Substitutions in a nanobody against a RelE/ParE family toxin

The target is a type II toxin-antitoxin system RelE/ParE family toxin from Salinarimonas.

Target sequence: MPARLRIAPAAARDLDKVRLWLRQPGSGRQASLALRNIAAAIADLASAPFRWPESVDHPRRRVRIVRGHTIVYRVEPDDPLLPAEETRVIVLRVFQPRQNRVLG

Starting nanobody, numbered sequentially: QVQLQESGGGLVQAGDSLRLSCAASGRTFSDDVMGWFRQAPGKEREFVAASDGSTLYADSVKGRFTISRNNAKNTVYLQMNSLKPEDTAVYYCVAILLEIRLLYRDADFYTYWGQGTQVTVSS

Folding the sequences together gives this model.
């Protein structure tokens, strides 16, 4: 059973911006694939909450990079010995490539 | 500017049917997620249904409620059959631009919210 997946309001807004950016005129099949990859990567966090490393700068926050985008999340409880179904994954931010990054 | 406008709410008796509509303007959502949440007095917002081309329902409404879409009219519907007093709530239309099915139940996932329409089911 996967973890329960939740999203912080800032990450929801981040995702809306990512979608709008990738759907600009002139974007093509590669933009559609990038959106699907990012969405799949967020969903996969629920299957393997502890697979990706903790942020160097912000302990207890984990980072997965996909298509140059940085997905910042945390796991509750933060105990890697727990099975996924006993945890909750909270997506905190989704940064676009080479953007100023302020973890909230 | 994106707006979601619900209609079709009202007062009905238990066992009745009601159809809610939500017209979207300012943006086309044909490739995106639209759905419904509800909030009863004194309770938190509760997921009801979502559509991304396929459907997802809360267990409490499965088999009684049906979500559908008319993409040409940029409109989503909620057909509510066999209504119960516990279905009494303000119903909100919601939308988000990205399909992540595991997040459809999370109210914080949705960027766009309507003003709500009251559904009251008397016994």

All structures and binding outcomes here come from computation, and none has been measured.

1. L97->N. In the starting design, the first template, CDR3 residue L97 rests against target D16 and R19. Introducing the substitution decreases predicted affinity. No reliable pose emerges; a short, polar amide probably covers this helix surface less well than leucine.

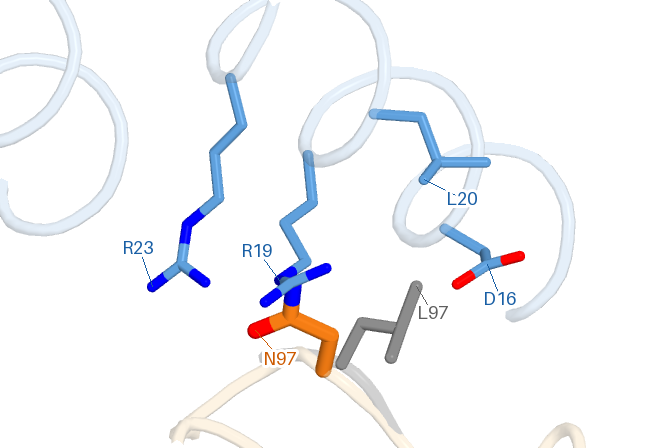
L97->N overlaid on the template's pose, with the old side chain gray, the new one orange and target D16, R19, L20 and R23 blue. These views use one predicted model apiece and draw its polar contacts as dashes; the text follows the consensus of the predictions, so the two can differ.

2. E99->S + I100->L + A107->S. In CDR3, E99 grazes target A39, I100 lies against target A39 and I42, and A107 has no stable contact. This mutant is predicted to perform worse than the template. Its placement is uncertain. Altered branching at 100 may spoil the fit, but no substitution is isolated.

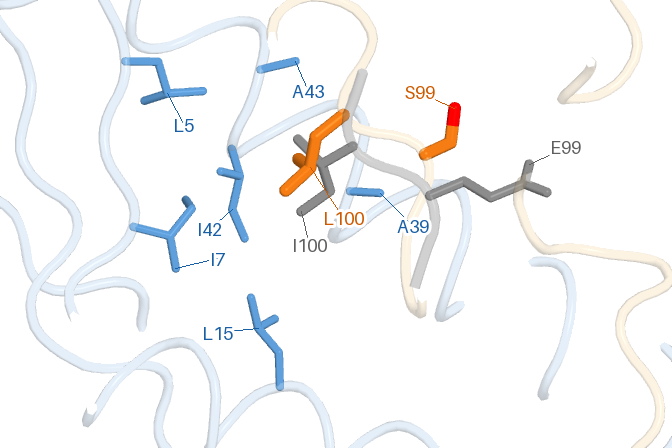
I100->L and E99->S, with target L5, A39, I42 and A43.

3. L98->Y + L102->M + D106->I. Binder L98 contacts target L15 and L35, and L102 contacts target L5 and A43. Binder D106 forms a salt bridge with target R6 and a hydrogen bond to the target I7 backbone. Following these substitutions, modelled binding is reduced. The pose is unresolved; extra bulk at 98 or the missing acid could be responsible.

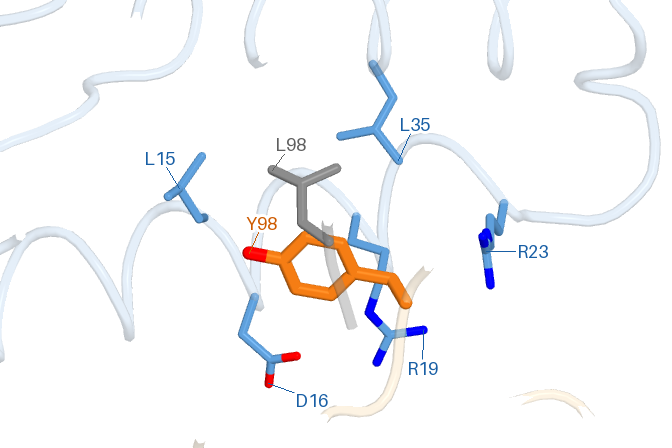
L98->Y, with target L15, D16, R19 and L35.

4. L97->P. Proline replaces the leucine lying against target D16 and R19. With this substitution, predicted affinity falls. The model finds no dependable pose, perhaps because proline restricts the backbone in a way this loop cannot accommodate.

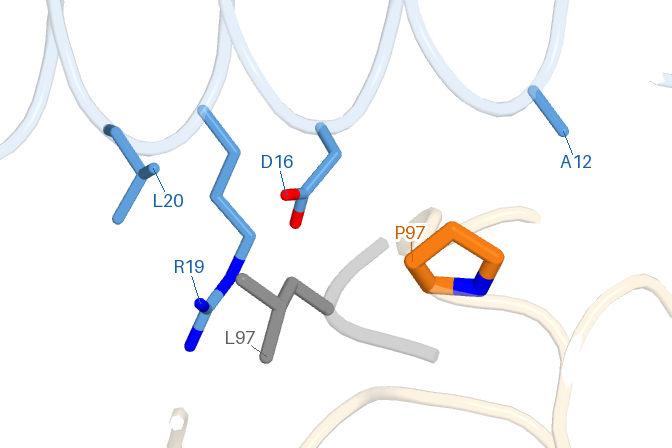
L97->P, with target A12, D16, R19 and L20.

5. I96->S + L97->P + L103->A. Binder I96 has no stable contact, L97 meets target D16 and R19, and L103 covers target strand residues L5, R6 and I7. With these substitutions, the binder is predicted to grip far better, and it becomes the template. In a shifted pose, P97 sits against target A12 and L15 and hydrogen-bonds through its backbone to target R19. Binder S96 brushes target I7, and A103 retains target L5. New binder-to-target contacts join R27 to D16 (a salt bridge), L98 to I42 and I100 to L5. Binder L102 leaves target L5, and D106 loses its salt bridge and hydrogen bond. Since proline alone was unfavorable, the smaller side chains at 96 and 103 may let the loop resettle around it.

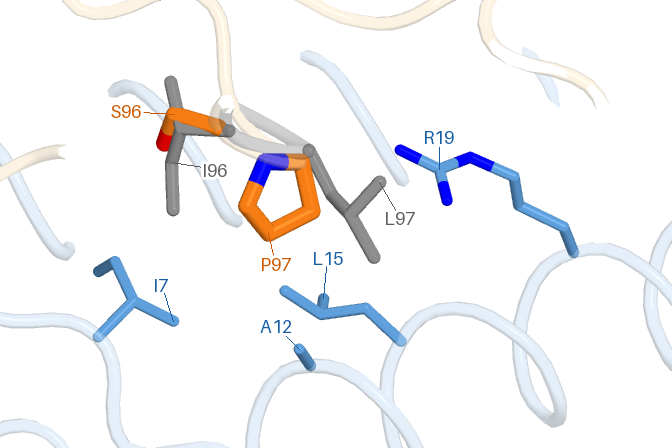
L97->P and I96->S, with the old binder overlaid on the new pose beside target I7, A12, L15 and R19.

6. L98->S. Binder L98 now nestles among target I7, L15, A39 and I42. Introducing serine greatly decreases predicted affinity. No trustworthy pose remains, probably because a small hydroxyl side chain leaves this hydrophobic patch unfilled.

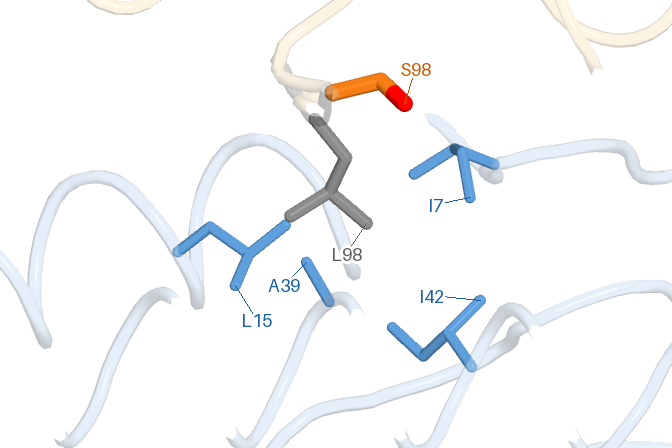
L98->S overlaid on the template's pose, with target I7, L15, A39 and I42.

7. S96->L + L98->V + Y112->V. Binder L98 occupies that same patch, while S96 and Y112 lightly touch target I7 and A12, respectively. The mutant performs far worse than the template in the prediction. Its contacts are unresolved. Valine may be too short at 98, or leucine too crowded at 96, and the effect at 112 cannot be separated.

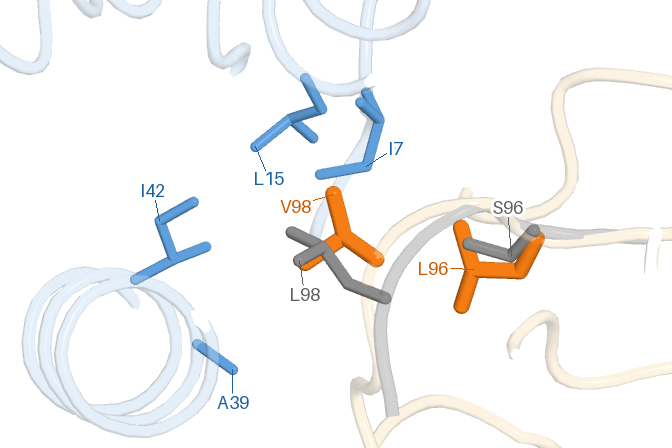
L98->V and S96->L overlaid on the template's pose, with target I7, L15, A39 and I42.

8. G53->S + S96->G + F109->W. G53 in CDR2 has no lasting contact, and S96 skims target I7. Binder F109 leans on target I7 and shares a backbone hydrogen bond with target L5. Following these substitutions, computed binding is sharply reduced. There is no convincing pose; the larger ring may disturb the backbone pairing, or glycine may loosen CDR3.

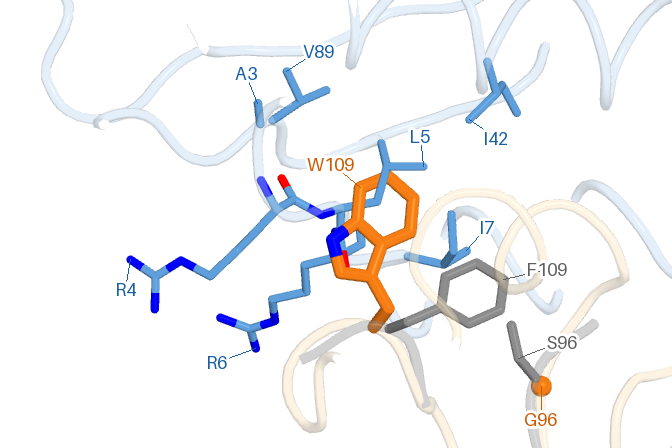
F109->W and S96->G overlaid on the template's pose, with target R4, L5, R6 and I7.

9. R27->Q + L98->Y + F109->Y. R27 in CDR1 pairs with target D16, close to the like-charged target R19. Binder L98 fills the hydrophobic patch and F109 contacts target I7. With these substitutions, predicted affinity falls steeply. The pose is uncertain. Removing a salt bridge and bringing hydroxyls to nonpolar contacts are both plausible costs.

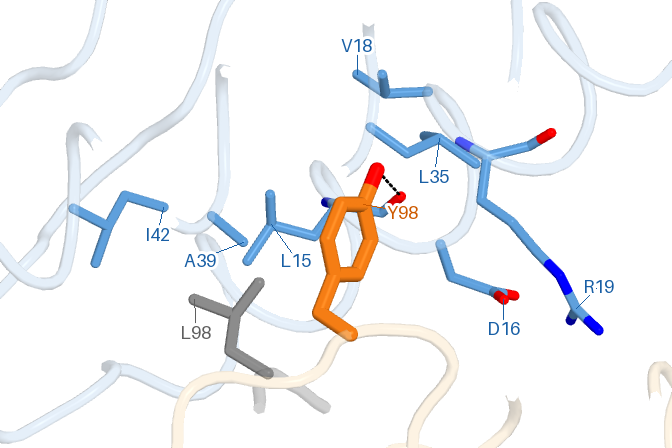
L98->Y, with target L15, R19, L35, A39 and I42.

10. E99->R. Binder E99 only grazes target A39. With arginine, the binder is expected to grip better, and this mutant becomes the template. R99 makes the same marginal contact, so the contacts do not explain the gain.

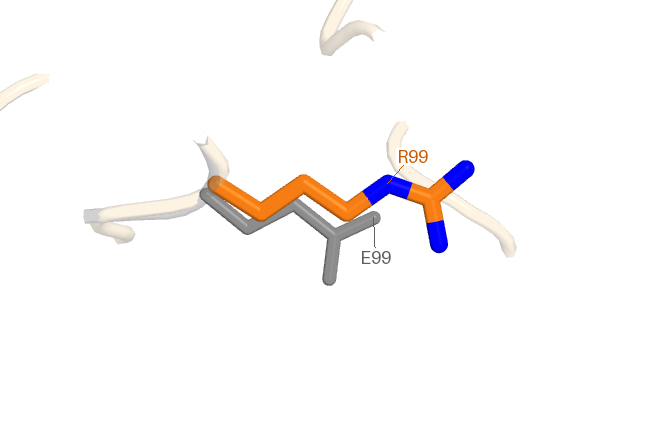
E99->R, with no target residue near enough to draw.

11. G53->T. This CDR2 glycine makes no consistent target contact. Introducing threonine leaves predicted affinity about unchanged, and the template keeps glycine. T53 also lacks a steady contact, which probably explains the tolerance. A salt bridge appears between binder D106 and target R4 without evident benefit.

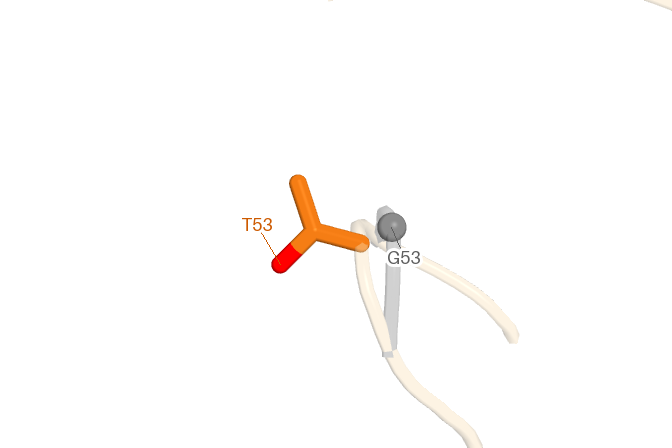
G53->T, with no target residue within drawing range.

12. R27->S + D32->F + D108->S. In CDR1, R27 pairs with target D16 and D32 brushes target R19. D108 in CDR3 forms salt bridges with target R4, R6 and R88. The mutant is predicted to perform far worse than the template. The pose shifts: S27 grazes target R19, F32 lies against it, and S108 contacts target P9 and hydrogen-bonds to the target I7 backbone. Binder P97 trades target A12 for D16 and R19 and loses its hydrogen bond. The new contacts probably cannot repay the lost salt bridges.

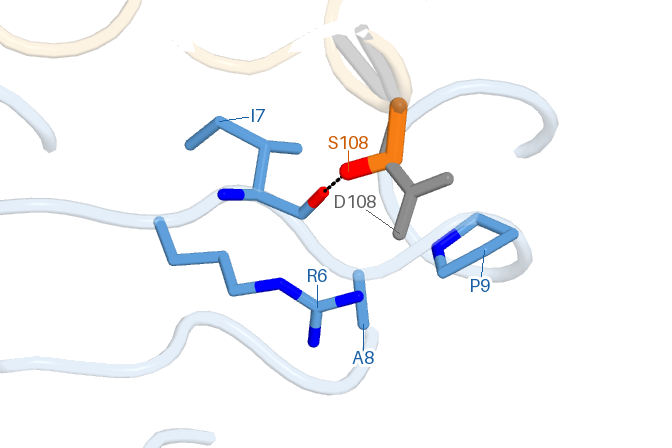
D108->S, with the old binder overlaid on the new pose beside target R6, I7, A8 and P9.

13. D106->N + D108->T + F109->Y. Binder D106 just reaches target R4, D108 engages the three target arginines, and F109 meets target L5 and I7. Following these substitutions, modelled binding is reduced. N106 rests on target R4, T108 hydrogen-bonds to the target L5 backbone, and Y109 covers target L5 and I7. Binder D31 loses its contact with target R19 and salt bridge to R23, and L98 leaves target I7. Removing negative charge beside the arginines is a likely, though unisolated, cause.

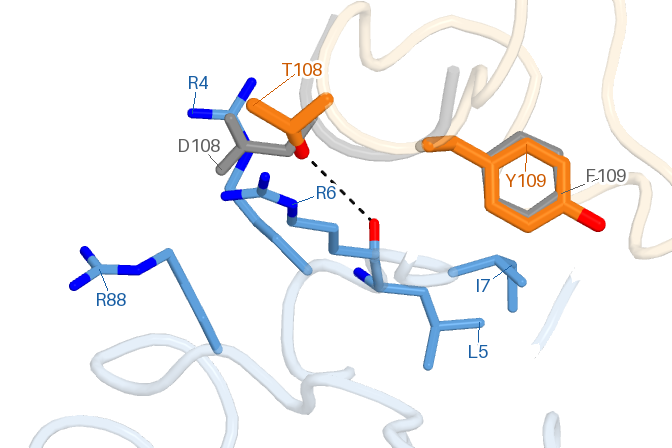
D108->T and F109->Y, with target R4, L5, R6, I7 and R88.

14. L98->F + D108->A + F109->Y. These binder positions touch the target's hydrophobic patch, arginine cluster and strand residues L5 and I7, respectively. With the substitutions, computed affinity drops a long way. No pose is reliable. Phenylalanine may overfill the patch, and alanine cannot form the salt bridges.

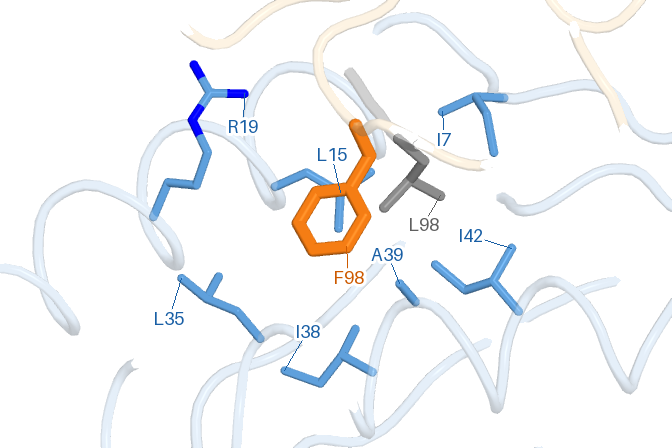
L98->F, with target I7, L15, L35, A39 and I42.

15. A103->W. Binder A103 makes faint contact with target L5. With tryptophan, the binder is predicted to grip far worse. It adopts a different pose, with W103 against target L15, R19, L35 and A39 and hydrogen-bonded to the L15 backbone. The large ring probably cannot fit the template's arrangement and gains its contacts at the expense of the wider interface.

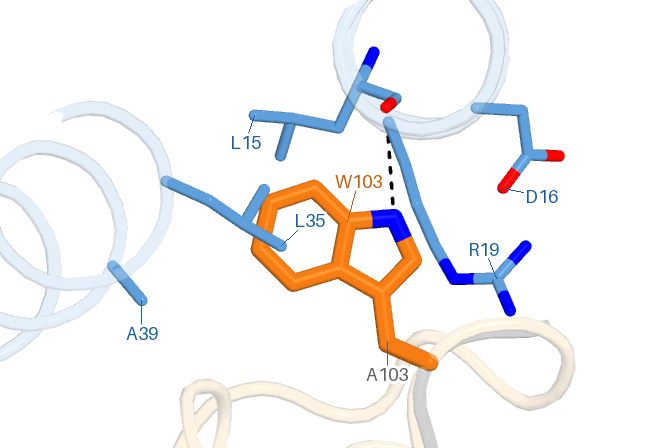
A103->W, with the old binder overlaid on the new pose beside target L15, R19, L35 and A39.

16. T111->D. Binder T111 hydrogen-bonds to the target I7 backbone and rests against target P9. Introducing aspartate strongly decreases predicted affinity. The pose is unresolved. Aspartate lacks threonine's hydroxyl donor and methyl group, so it likely serves neither contact, even on an arginine-rich target.

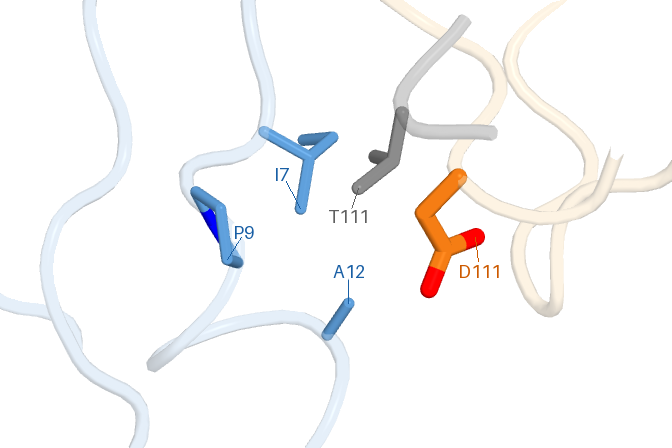
T111->D, with target I7, P9 and A12.

17. Y112->V. Binder Y112 lightly touches target A12 and D16. This mutant is predicted to perform worse than the template. V112 has no stable contact, and the pose shifts. Binder R27 loses its salt bridge to target D16, P97 leaves target A12, and both settle against target R19. The tyrosine may brace the interface despite touching little of it.

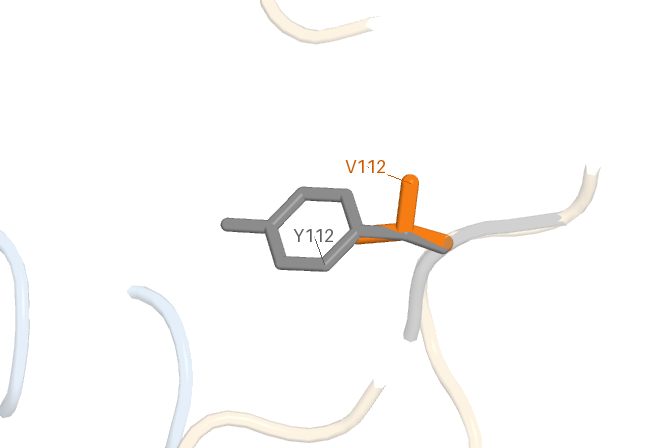
Y112->V, with the old binder overlaid on the new pose and no target residue close enough to show.

The best design is mutant 10, carrying I96->S + L97->P + E99->R + L103->A. It is predicted to bind far better than the start, with a confidently modelled interface.

Final sequence: QVQLQESGGGLVQAGDSLRLSCAASGRTFSDDVMGWFRQAPGKEREFVAASDGSTLYADSVKGRFTISRNNAKNTVYLQMNSLKPEDTAVYYCVASPLRIRLAYRDADFYTYWGQGTQVTVSS

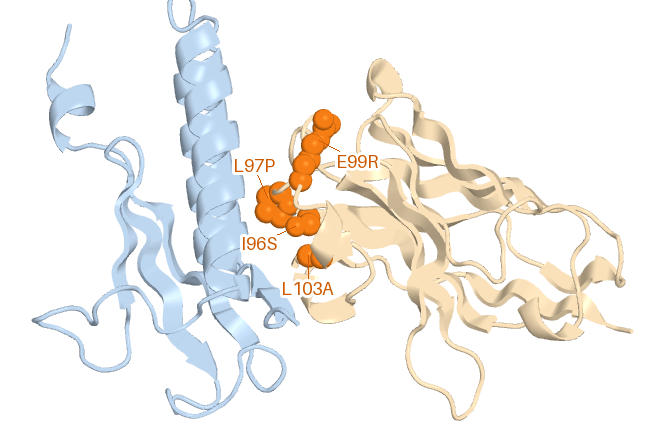
The final complex, with the target pale blue, the binder pale orange and side chains that differ from the start as orange spheres.

The predictions favor a hydrophobic CDR3 core: P97 against target I7, A12 and L15, L98 among target I7, L15, A39 and I42, and I100 against target L5, A39, I42 and A43. Every mutant replacing L98 fares worse, though only serine is tested alone. Proline at 97 is favored only in company with the small S96 and A103. Along the target strand, binder F109 supplies a nonpolar ring and backbone pairing, and T111 a hydrogen-bonding hydroxyl.

Around this core, the predictions favor matched charges: binder D108 at target R4, R6 and R88, binder D31 at target R23, and binder R27 at target D16. They also prefer arginine at 99 and tyrosine at 112, despite little direct contact. They disfavor shrinking L98 to a polar residue, tryptophan at 103, aspartate at 111, and combinations that remove the acid at 108.